The target is the catalytic subunit of a bacterial molybdopterin synthase, an enzyme of molybdenum cofactor biosynthesis.

Target sequence: MSVRVQSEPFDMGAEVAAFSDTTAGAGAVVTFSGLVRDEGGMMQTMEIEHYPGMTEKALTAIESEANARWGLTGTLIIHRYGTLSPGEQIMMVATAARHRADAFAAAAFLMDYLKSRAPFWKKETGAKGTTWVDAKDEDEAALDRWSDQREGRGPES

The starting design is a 67-residue minibinder: DDIEEEDIRLALEKQRERGVVYVIIRTPEGDFEYYFEKASEEELRKVNVFQVGGYTFYAFRLKKEKQ

Structure prediction before any mutation:
Amino acid sequence: MSVRVQSEPFDMGAEVAAFSDTTAGAGAVVTFSGLVRDEGGMMQTMEIEHYPGMTEKALTAIESEANARWGLTGTLIIHRYGTLSPGEQIMMVATAARHRADAFAAAAFLMDYLKSRAPFWKKETGAKGTTWVDAKDEDEAALDRWSDQREGRGPES
Amino acid sequence: DDIEEEDIRLALEKQRERGVVYVIIRTPEGDFEYYFEKASEEELRKVNVFQVGGYTFYAFRLKKEKQ
């Protein structure tokens, strides 16, 4: 179980190889990475800020929750901050479990959290100018599918 | 793993620096509200939501910025 919040790029291929080597007993490994979209040259940069200390605590906590829910044999979260250009990787998630259904479910759970509830600020600069990216209703709706699996923690909007 | 009062203080400071005027922190024991400026509910726009353990932060800006 590992969390890194960093400004420098990461090598996803190397990270997945190292992660897979440490998950002996796993029957499945699932990985995902989010990239800064190149919207036909419309967006120039994304600036990501975090809450030093608190962001790491938050990612560690949600990683622990995923492990508890699906009995994972390993998890990895790497999330960048700073100024990113189109095509750069924003983050990656890796999950390992005995059975693929658990690895997939945990990866989806972590991704929904990272998109909607992880403590980051995003600012996009492009042809339309610079804007902070607000919370989106569709991202909040994605979180609802996980609240029925645990009692008493989700917000009501 | 547990967030501390200093973590909350630093988070509120960063949110204020980003133009947030109102924050709700939802906890298992209840909600805590923080106003950095006076505003009615209809003047507010939700701009950031995050969760740390059992705490959820909802941050709001004014819908229309003043110079």

The site centres on a largely hydrophobic patch formed by the target's Tyr51, Met54, Pro119 and Trp121, with the charged Glu49, Lys57, Arg117 and Asp134 around it. The binder meets it mainly with its first helix and third strand.

All structures and binding outcomes here come from prediction, and none has been measured. Each round makes one or more swaps in the best binder so far, the parent sequence, and is compared with it.

## Round 1: E4F, F50H, F57Y

With E4F, F50H and F57Y, computed binding goes far down. In the parent sequence, Phe50 on strand 3 lies against the target's Tyr51, Met54 and Pro119, Phe57 on strand 4 also covers Met54, and loop residue Glu4 grazes the target's Lys57. The variant has no reliable docking position. Adding polar groups to two buried-looking contacts may be the trouble, but the swaps cannot be separated.

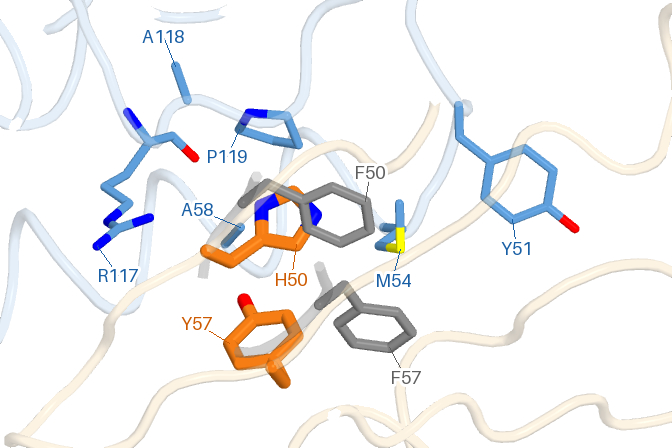
F50H and F57Y near the target's Tyr51, Met54 and Pro119, with old side chains gray, new ones orange and target residues blue. Dashes in these pictures mark polar contacts in a single prediction; some don't hold up in repeat predictions, and the text doesn't count them.

## Round 2: A11V, Q51L

The pair A11V and Q51L scores below the parent sequence. Ala11 on helix 1 sits against the target's Tyr51 and Met54, where a branched valine may be too bulky. Gln51 on strand 3 hydrogen bonds to the target's Tyr113 and Arg117 through its backbone, which leucine could in principle also do, but the new complex is too uncertain to tell.

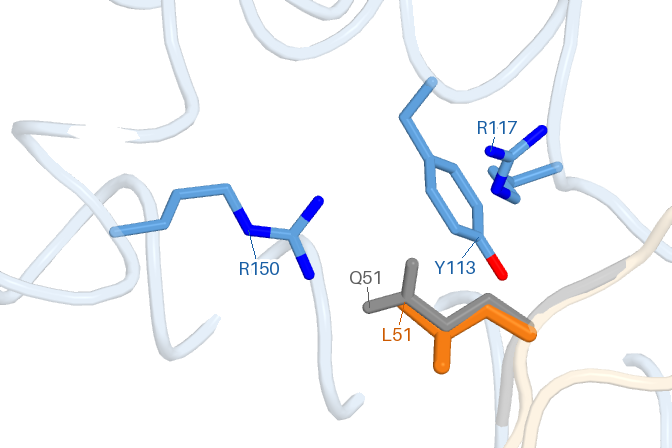
Q51L beside the target's Tyr113 and Arg117.

## Round 3: K14M, N48H

Computed binding goes up with K14M and N48H, and both carry forward. On helix 1, Met14 gives up lysine's salt bridge to the target's Glu49 and its contact with His50, but stays against Tyr51. On strand 3, His48 keeps asparagine's hydrogen bond to the target's Tyr51 and its packing with Trp121, while losing a bond to the Phe120 backbone.

Elsewhere, the binder's Asp7 gains contact with the target's Met54, and its Gln15 loses contact with Tyr51. Methionine and histidine may suit these aromatic surroundings well enough to repay the lost polar bonds, though neither can be credited alone.

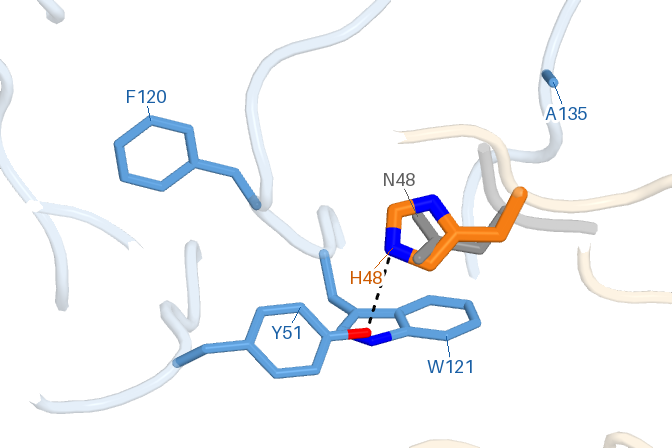
N48H among the target's Tyr51, Phe120 and Trp121.

## Round 4: F50W, Y58I

Combining F50W with Y58I sends computed binding sharply down. No dependable pose emerges. Tryptophan may not fit where Phe50 meets the target's Tyr51, Met54 and Pro119. Tyr58 on strand 4 only brushes the target's Arg117, so any cost of replacing it could lie within the binder's own fold.

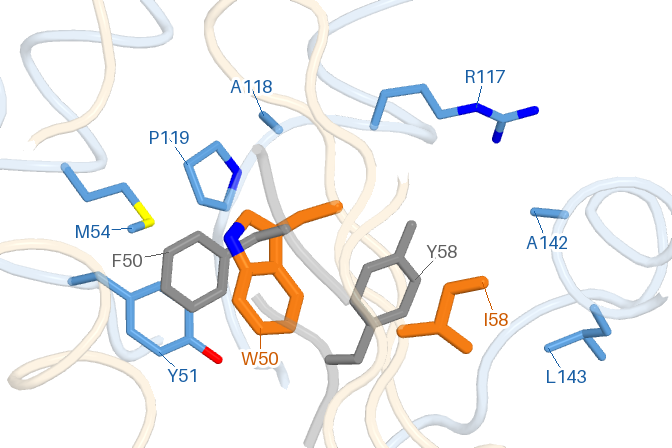
F50W and Y58I with the target's Tyr51, Met54, Arg117 and Pro119.

## Round 5: D2I

On its own, D2I scores above the parent sequence and is kept. This loop residue retains its backbone hydrogen bond to the target's Lys57, and isoleucine now also packs against that lysine. The likely lesson is that a lysine offers a hydrocarbon stem as well as a charge. The binder's Asp7, Met14 and Gln15 gain packing with the target's Lys57, Pro52 and Tyr51 respectively, while its Val52 loses touch with Lys57.

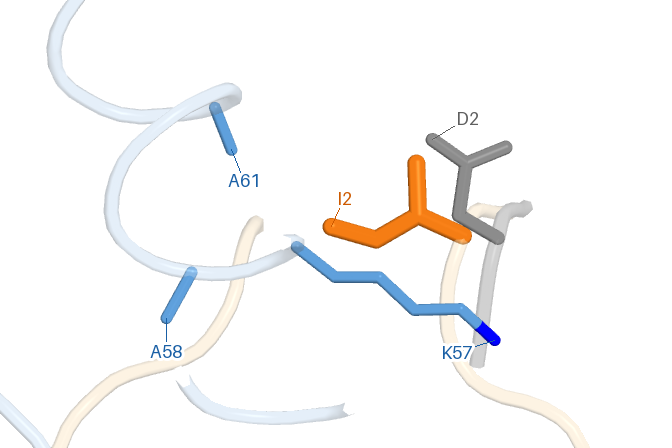
D2I next to the target's Lys57, Ala58 and Ala61.

## Round 6: Q15F, R45S, H48V

Q15F, R45S and H48V together bring computed binding down. Phe15 on helix 1 reaches the target's Tyr51 and Trp121 but cannot make glutamine's hydrogen bond to Tyr51. Ser45 on strand 3 loses the salt bridge to the target's Asp134. Val48 still touches Trp121, without histidine's hydrogen bonds to it and to Tyr51. The binder shifts, and the added hydrophobic contact apparently does not make up for the polar losses.

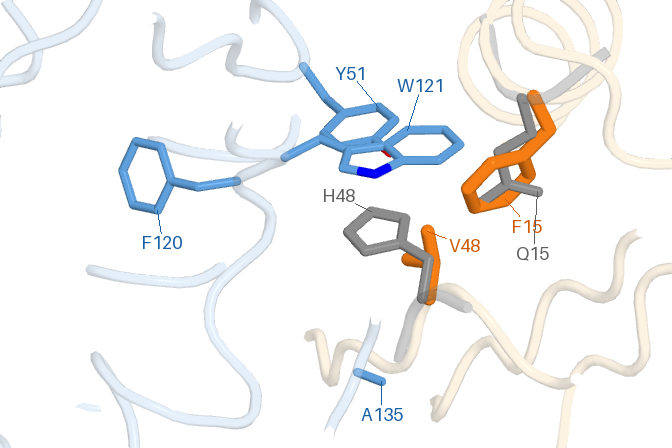
H48V and Q15F around the target's Tyr51 and Trp121.

## Round 7: I2L, Q15D, F50P

The variant carrying I2L, Q15D and F50P scores far below the parent sequence. It alters contacts with the target's Lys57, Tyr51 and central patch at once, and cannot be placed with confidence. Proline is the natural suspect, since it lacks a backbone NH and tends to distort strands, but it is not tested alone.

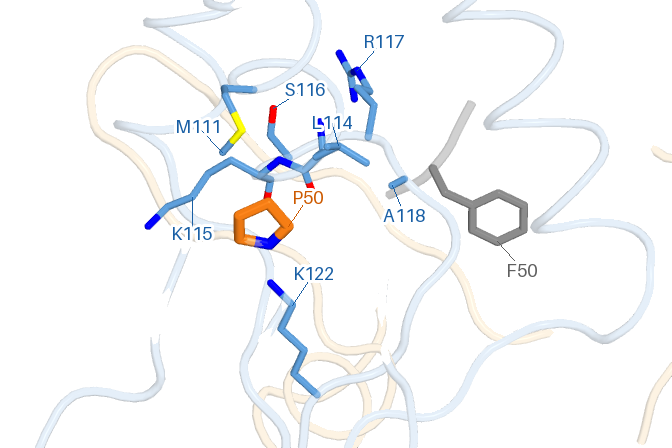
F50P laid onto the parent's pose, near the target's Ser116, Arg117 and Ala118.

## Round 8: H48Y

Computed binding goes far down with the single swap H48Y. Tyrosine still lies against the target's Trp121, but histidine's hydrogen bonds to Tyr51 and Trp121 are gone. The pose moves, and helix 1 loses packing with the target's Lys57, Pro52 and Tyr51. The longer ring probably pushes the binder out of register.

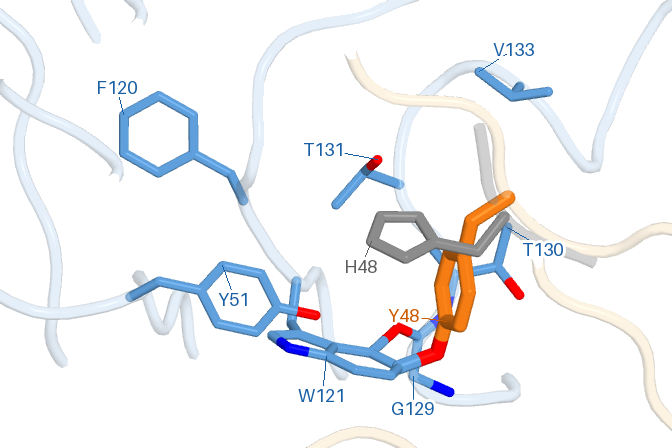
H48Y with the target's Tyr51, Phe120 and Trp121.

## Round 9: M14V, G53R

With M14V and G53R, the design scores far below the parent sequence. Val14 keeps the target's Tyr51 but no longer reaches Pro52, and the binder's Ile2 stops packing against Lys57. There are gains too: loop residue Arg53 meets the target's Ala61, and the binder's Lys46 and Gln51 form new polar bonds to the target's Glu140 and Arg117. Those may be outweighed by the lost packing, valine's poor fit in helices or the removal of a flexible glycine.

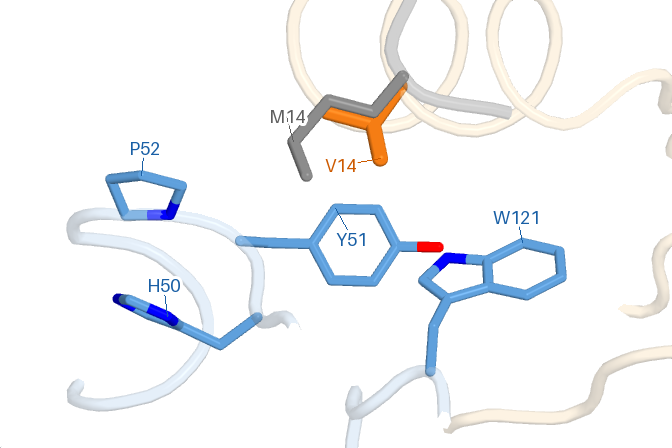
M14V beside the target's His50, Tyr51 and Pro52.

## Round 10: D7L

D7L alone drives computed binding steeply down. Asp7 on helix 1 packs against the target's Met54 and Lys57 and forms a salt bridge with the latter. Leucine cannot pair with that charge, and no convincing complex is found, which suggests that the salt bridge helps anchor the helix.

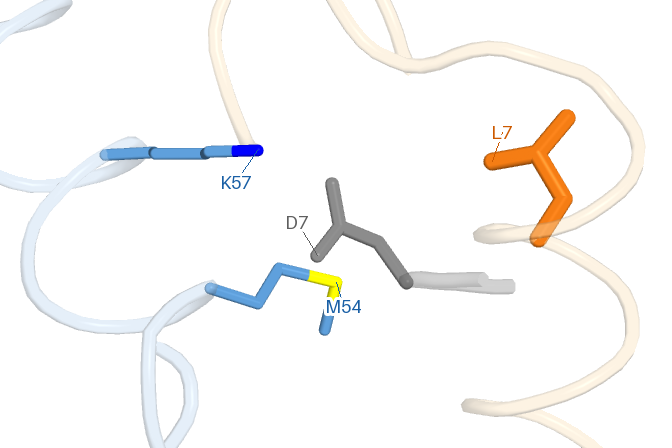
D7L laid onto the parent's pose, with the target's Met54 and Lys57.

## Round 11: V47K, V49W

The swaps V47K and V49W score far below the parent sequence. These strand 3 valines rest against the target's Asp134 and Arg117 respectively. Lysine and tryptophan look like reasonable partners for those residues, yet the binder's placement becomes uncertain. Perhaps the strand depends on its compact, beta-branched side chains.

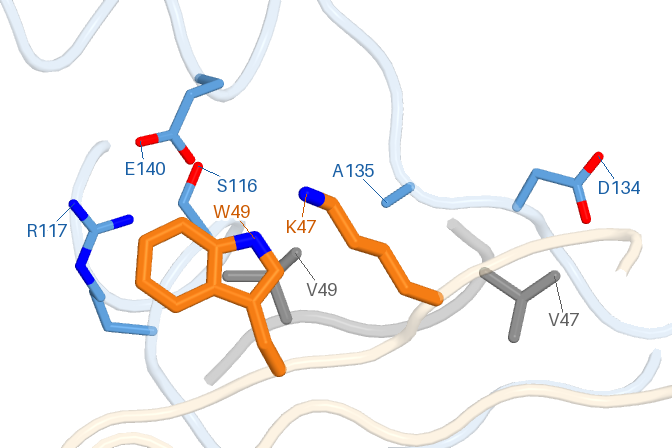
V49W and V47K near the target's Arg117, Asp134 and Glu140.

## Round 12: F50M

With only F50M, computed binding goes far down. Methionine is hydrophobic, but putting it where Phe50 meets the target's Tyr51, Met54 and Pro119 leaves no trustworthy pose. Hydrophobicity alone seems insufficient here, and shape or flexibility may matter more.

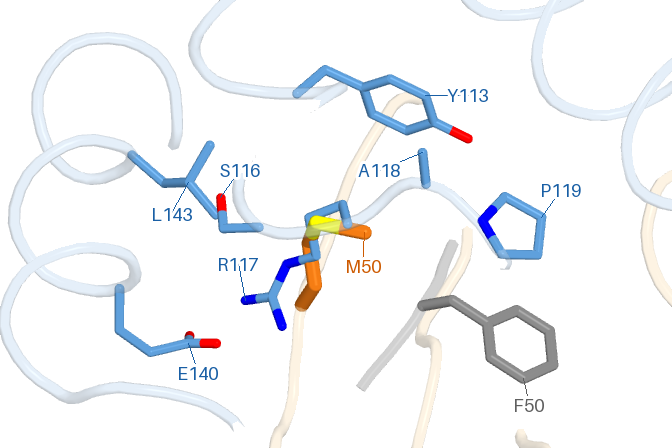
F50M laid onto the parent's pose, near the target's Arg117, Ala118 and Pro119.

## Round 13: I2M, R45P

Pairing I2M with R45P puts the design far below the parent sequence. Methionine might preserve Ile2's packing against the target's Lys57, whereas proline cannot form Arg45's salt bridge to Asp134 and may disturb strand 3. Proline is the likelier cause, though there is no firm pose to check.

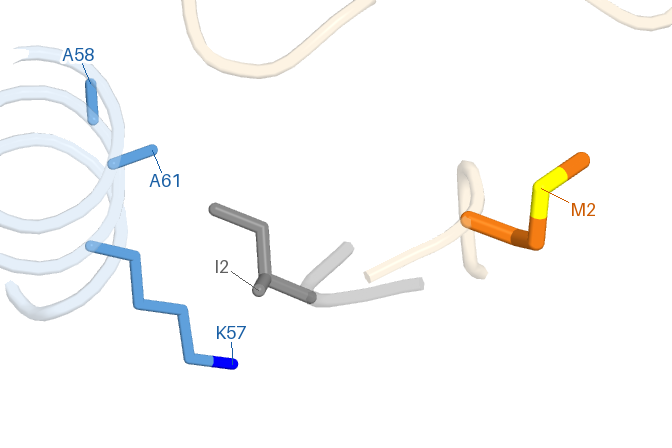
I2M laid onto the parent's pose, by the target's Lys57, Ala58 and Ala61.

## Round 14: F50I, V52W, R61Y

Computed binding falls a long way with F50I, V52W and R61Y. Besides reshaping position 50, this puts a large ring where Val52 on strand 3 fits against the target's Met54 and Ala58, and replaces the strand 4 arginine lying against the target's Trp132. The variant does not dock reliably, and any of the three could be responsible.

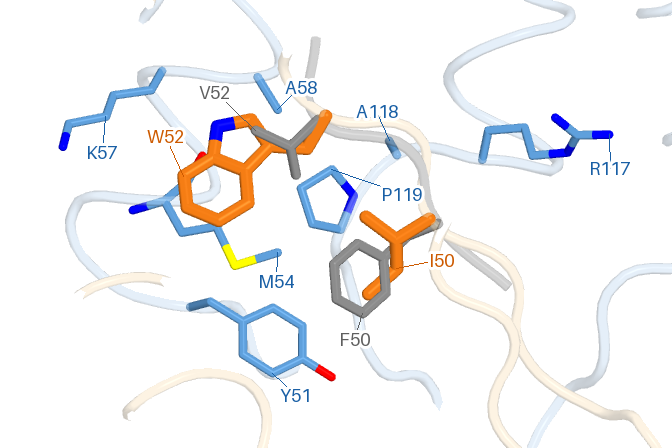
V52W and F50I with the target's Tyr51, Met54, Ala58 and Pro119.

## Round 15: L10N, Q15D

L10N with Q15D scores above the parent sequence, and both helix 1 swaps carry forward. Leu10 only skims the target's Pro52, and Asn10 makes no lasting contact. Asp15 packs against and hydrogen bonds to the target's Tyr51, just as glutamine does.

These contacts do not explain the gain, which may come from small adjustments elsewhere. The binder's Ile3 now meets the target's Met54, its Arg18 bonds to the target's His50 backbone, and its Phe50 reaches Ala118, although its His48 loses the bond to Tyr51. The result also makes Q15D a less likely cause of the drop in round 7.

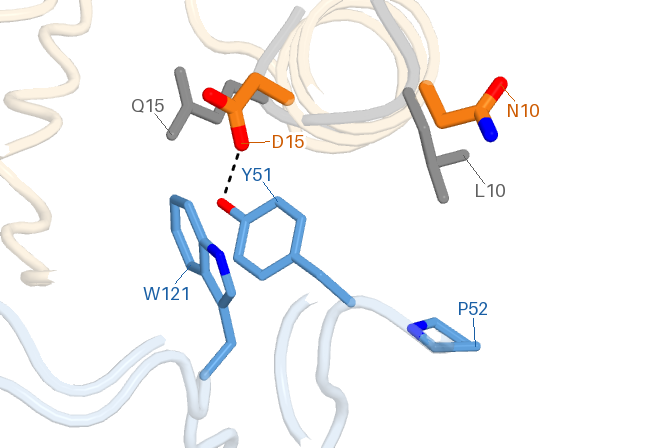
Q15D and L10N near the target's Tyr51, Pro52 and Trp121.

## Round 16: I3N, R18F, F50D

I3N, R18F and F50D take computed binding far down. No credible pose remains, and each swap has a plausible cost. Asn3 puts a polar loop residue by the target's Met54. Phe18 on helix 1 cannot make arginine's bonds to the target's Glu49 and His50. Asp50 would bring a charge into the hydrophobic patch.

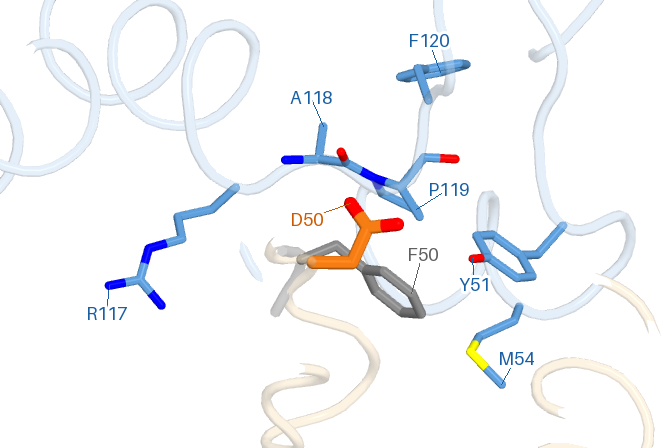
F50D laid onto the parent's pose, among the target's Tyr51, Met54 and Pro119.

## Round 17: D7Q, Q51Y, F57Q

The combination of D7Q, Q51Y and F57Q scores far below the parent sequence. It removes the charge facing the target's Lys57, enlarges the side chain beside Arg117 and takes a ring away from Met54. The new contacts cannot be read with confidence. The lost salt bridge echoes round 10, though the other swaps may contribute.

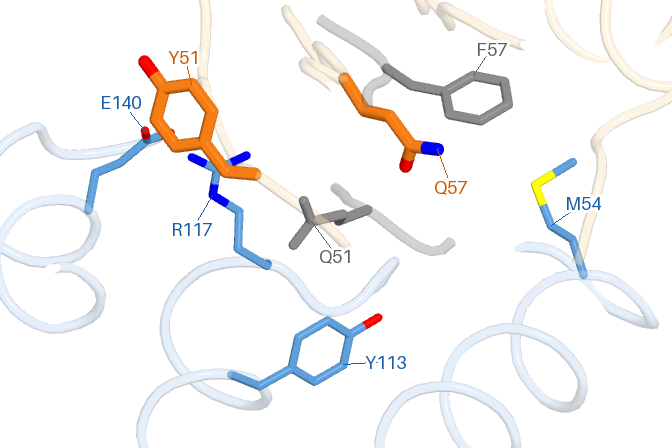
Q51Y and F57Q laid onto the parent's pose, with the target's Met54, Tyr113 and Arg117.

## Round 18: M14F, I24R

Computed binding goes sharply down with M14F and I24R. The complex is poorly defined. A rigid ring may not follow the target's Tyr51 and Pro52 as Met14 does. Ile24 on strand 1 has no persistent target contact, so a charge there might instead upset the binder's fold.

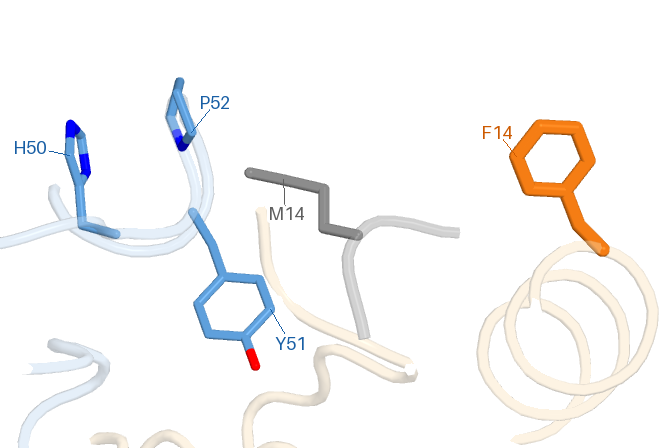
M14F laid onto the parent's pose, beside the target's His50, Tyr51 and Pro52.

## Round 19: D1S, F50A, T56I

With D1S, F50A and T56I, computed binding goes up, and all three are kept. Ala50 touches only the target's Pro119, giving up Tyr51, Met54 and Ala118. Terminal Ser1, like the aspartate it replaces, has no steady contact, while Ile56 on strand 4 newly grazes the target's Arg117.

The binder's Gln51 gains packing with the target's Tyr113 and another hydrogen bond to Arg117. A small residue at 50 may let the strand settle more closely, although no swap is isolated here. In this setting, at least, the phenyl ring is dispensable.

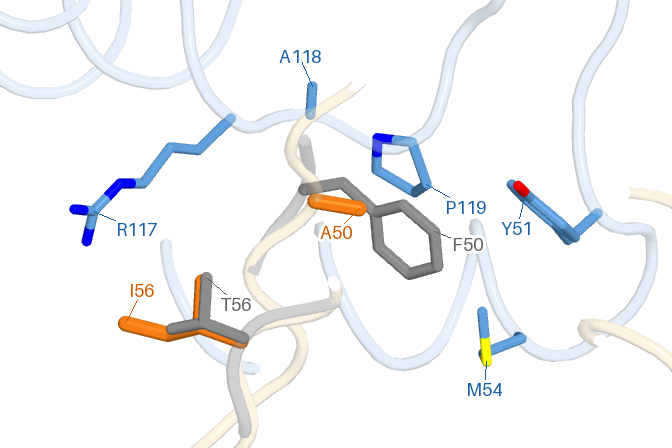
F50A and T56I near the target's Met54, Arg117 and Pro119.

## The resulting design

The best design comes from round 19 and scores far above the start, with a confidently predicted interface. It carries D1S, D2I, L10N, K14M, Q15D, N48H, F50A and T56I.

Final sequence: SIIEEEDIRNALEMDRERGVVYVIIRTPEGDFEYYFEKASEEELRKVHVAQVGGYIFYAFRLKKEKQ

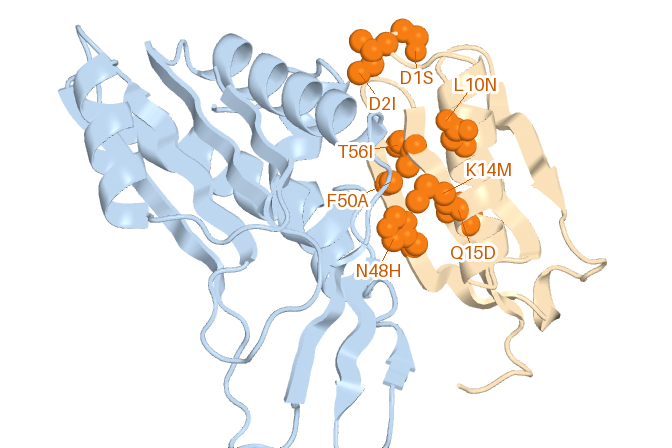
The whole final complex, with the target pale blue, the binder pale orange and side chains that differ from the start as orange spheres.

## What this target wants

Along helix 1 and the loop before it, the predictions favor hydrophobic packing held between two salt bridges. The binder's Asp7 pairs with the target's Lys57, and its Arg18 with Glu49. Its Ile2 and Ile3 cover the target's Lys57 and Met54, while a small Ala11, a flexible Met14 and a hydrogen-bonding Asp15 surround the target's Tyr51.

On strand 3, they favor Arg45 opposite the target's Asp134, compact valines at 47, 49 and 52, and histidine at 48 against the target's Trp121. The binder's Gln51 ties the strand to the target's Tyr113 and Arg117, and its Phe57 adds cover over Met54 from strand 4. Position 50 accepts phenylalanine or, in the best design, alanine, but methionine fares poorly.

Single swaps support the preferences at binder positions 2, 7 and 48 and the warning against methionine at 50. The rest is inferred from contacts and grouped swaps. On that evidence, the predictions favor keeping the salt bridges and avoiding proline or larger aromatic replacements in strand 3.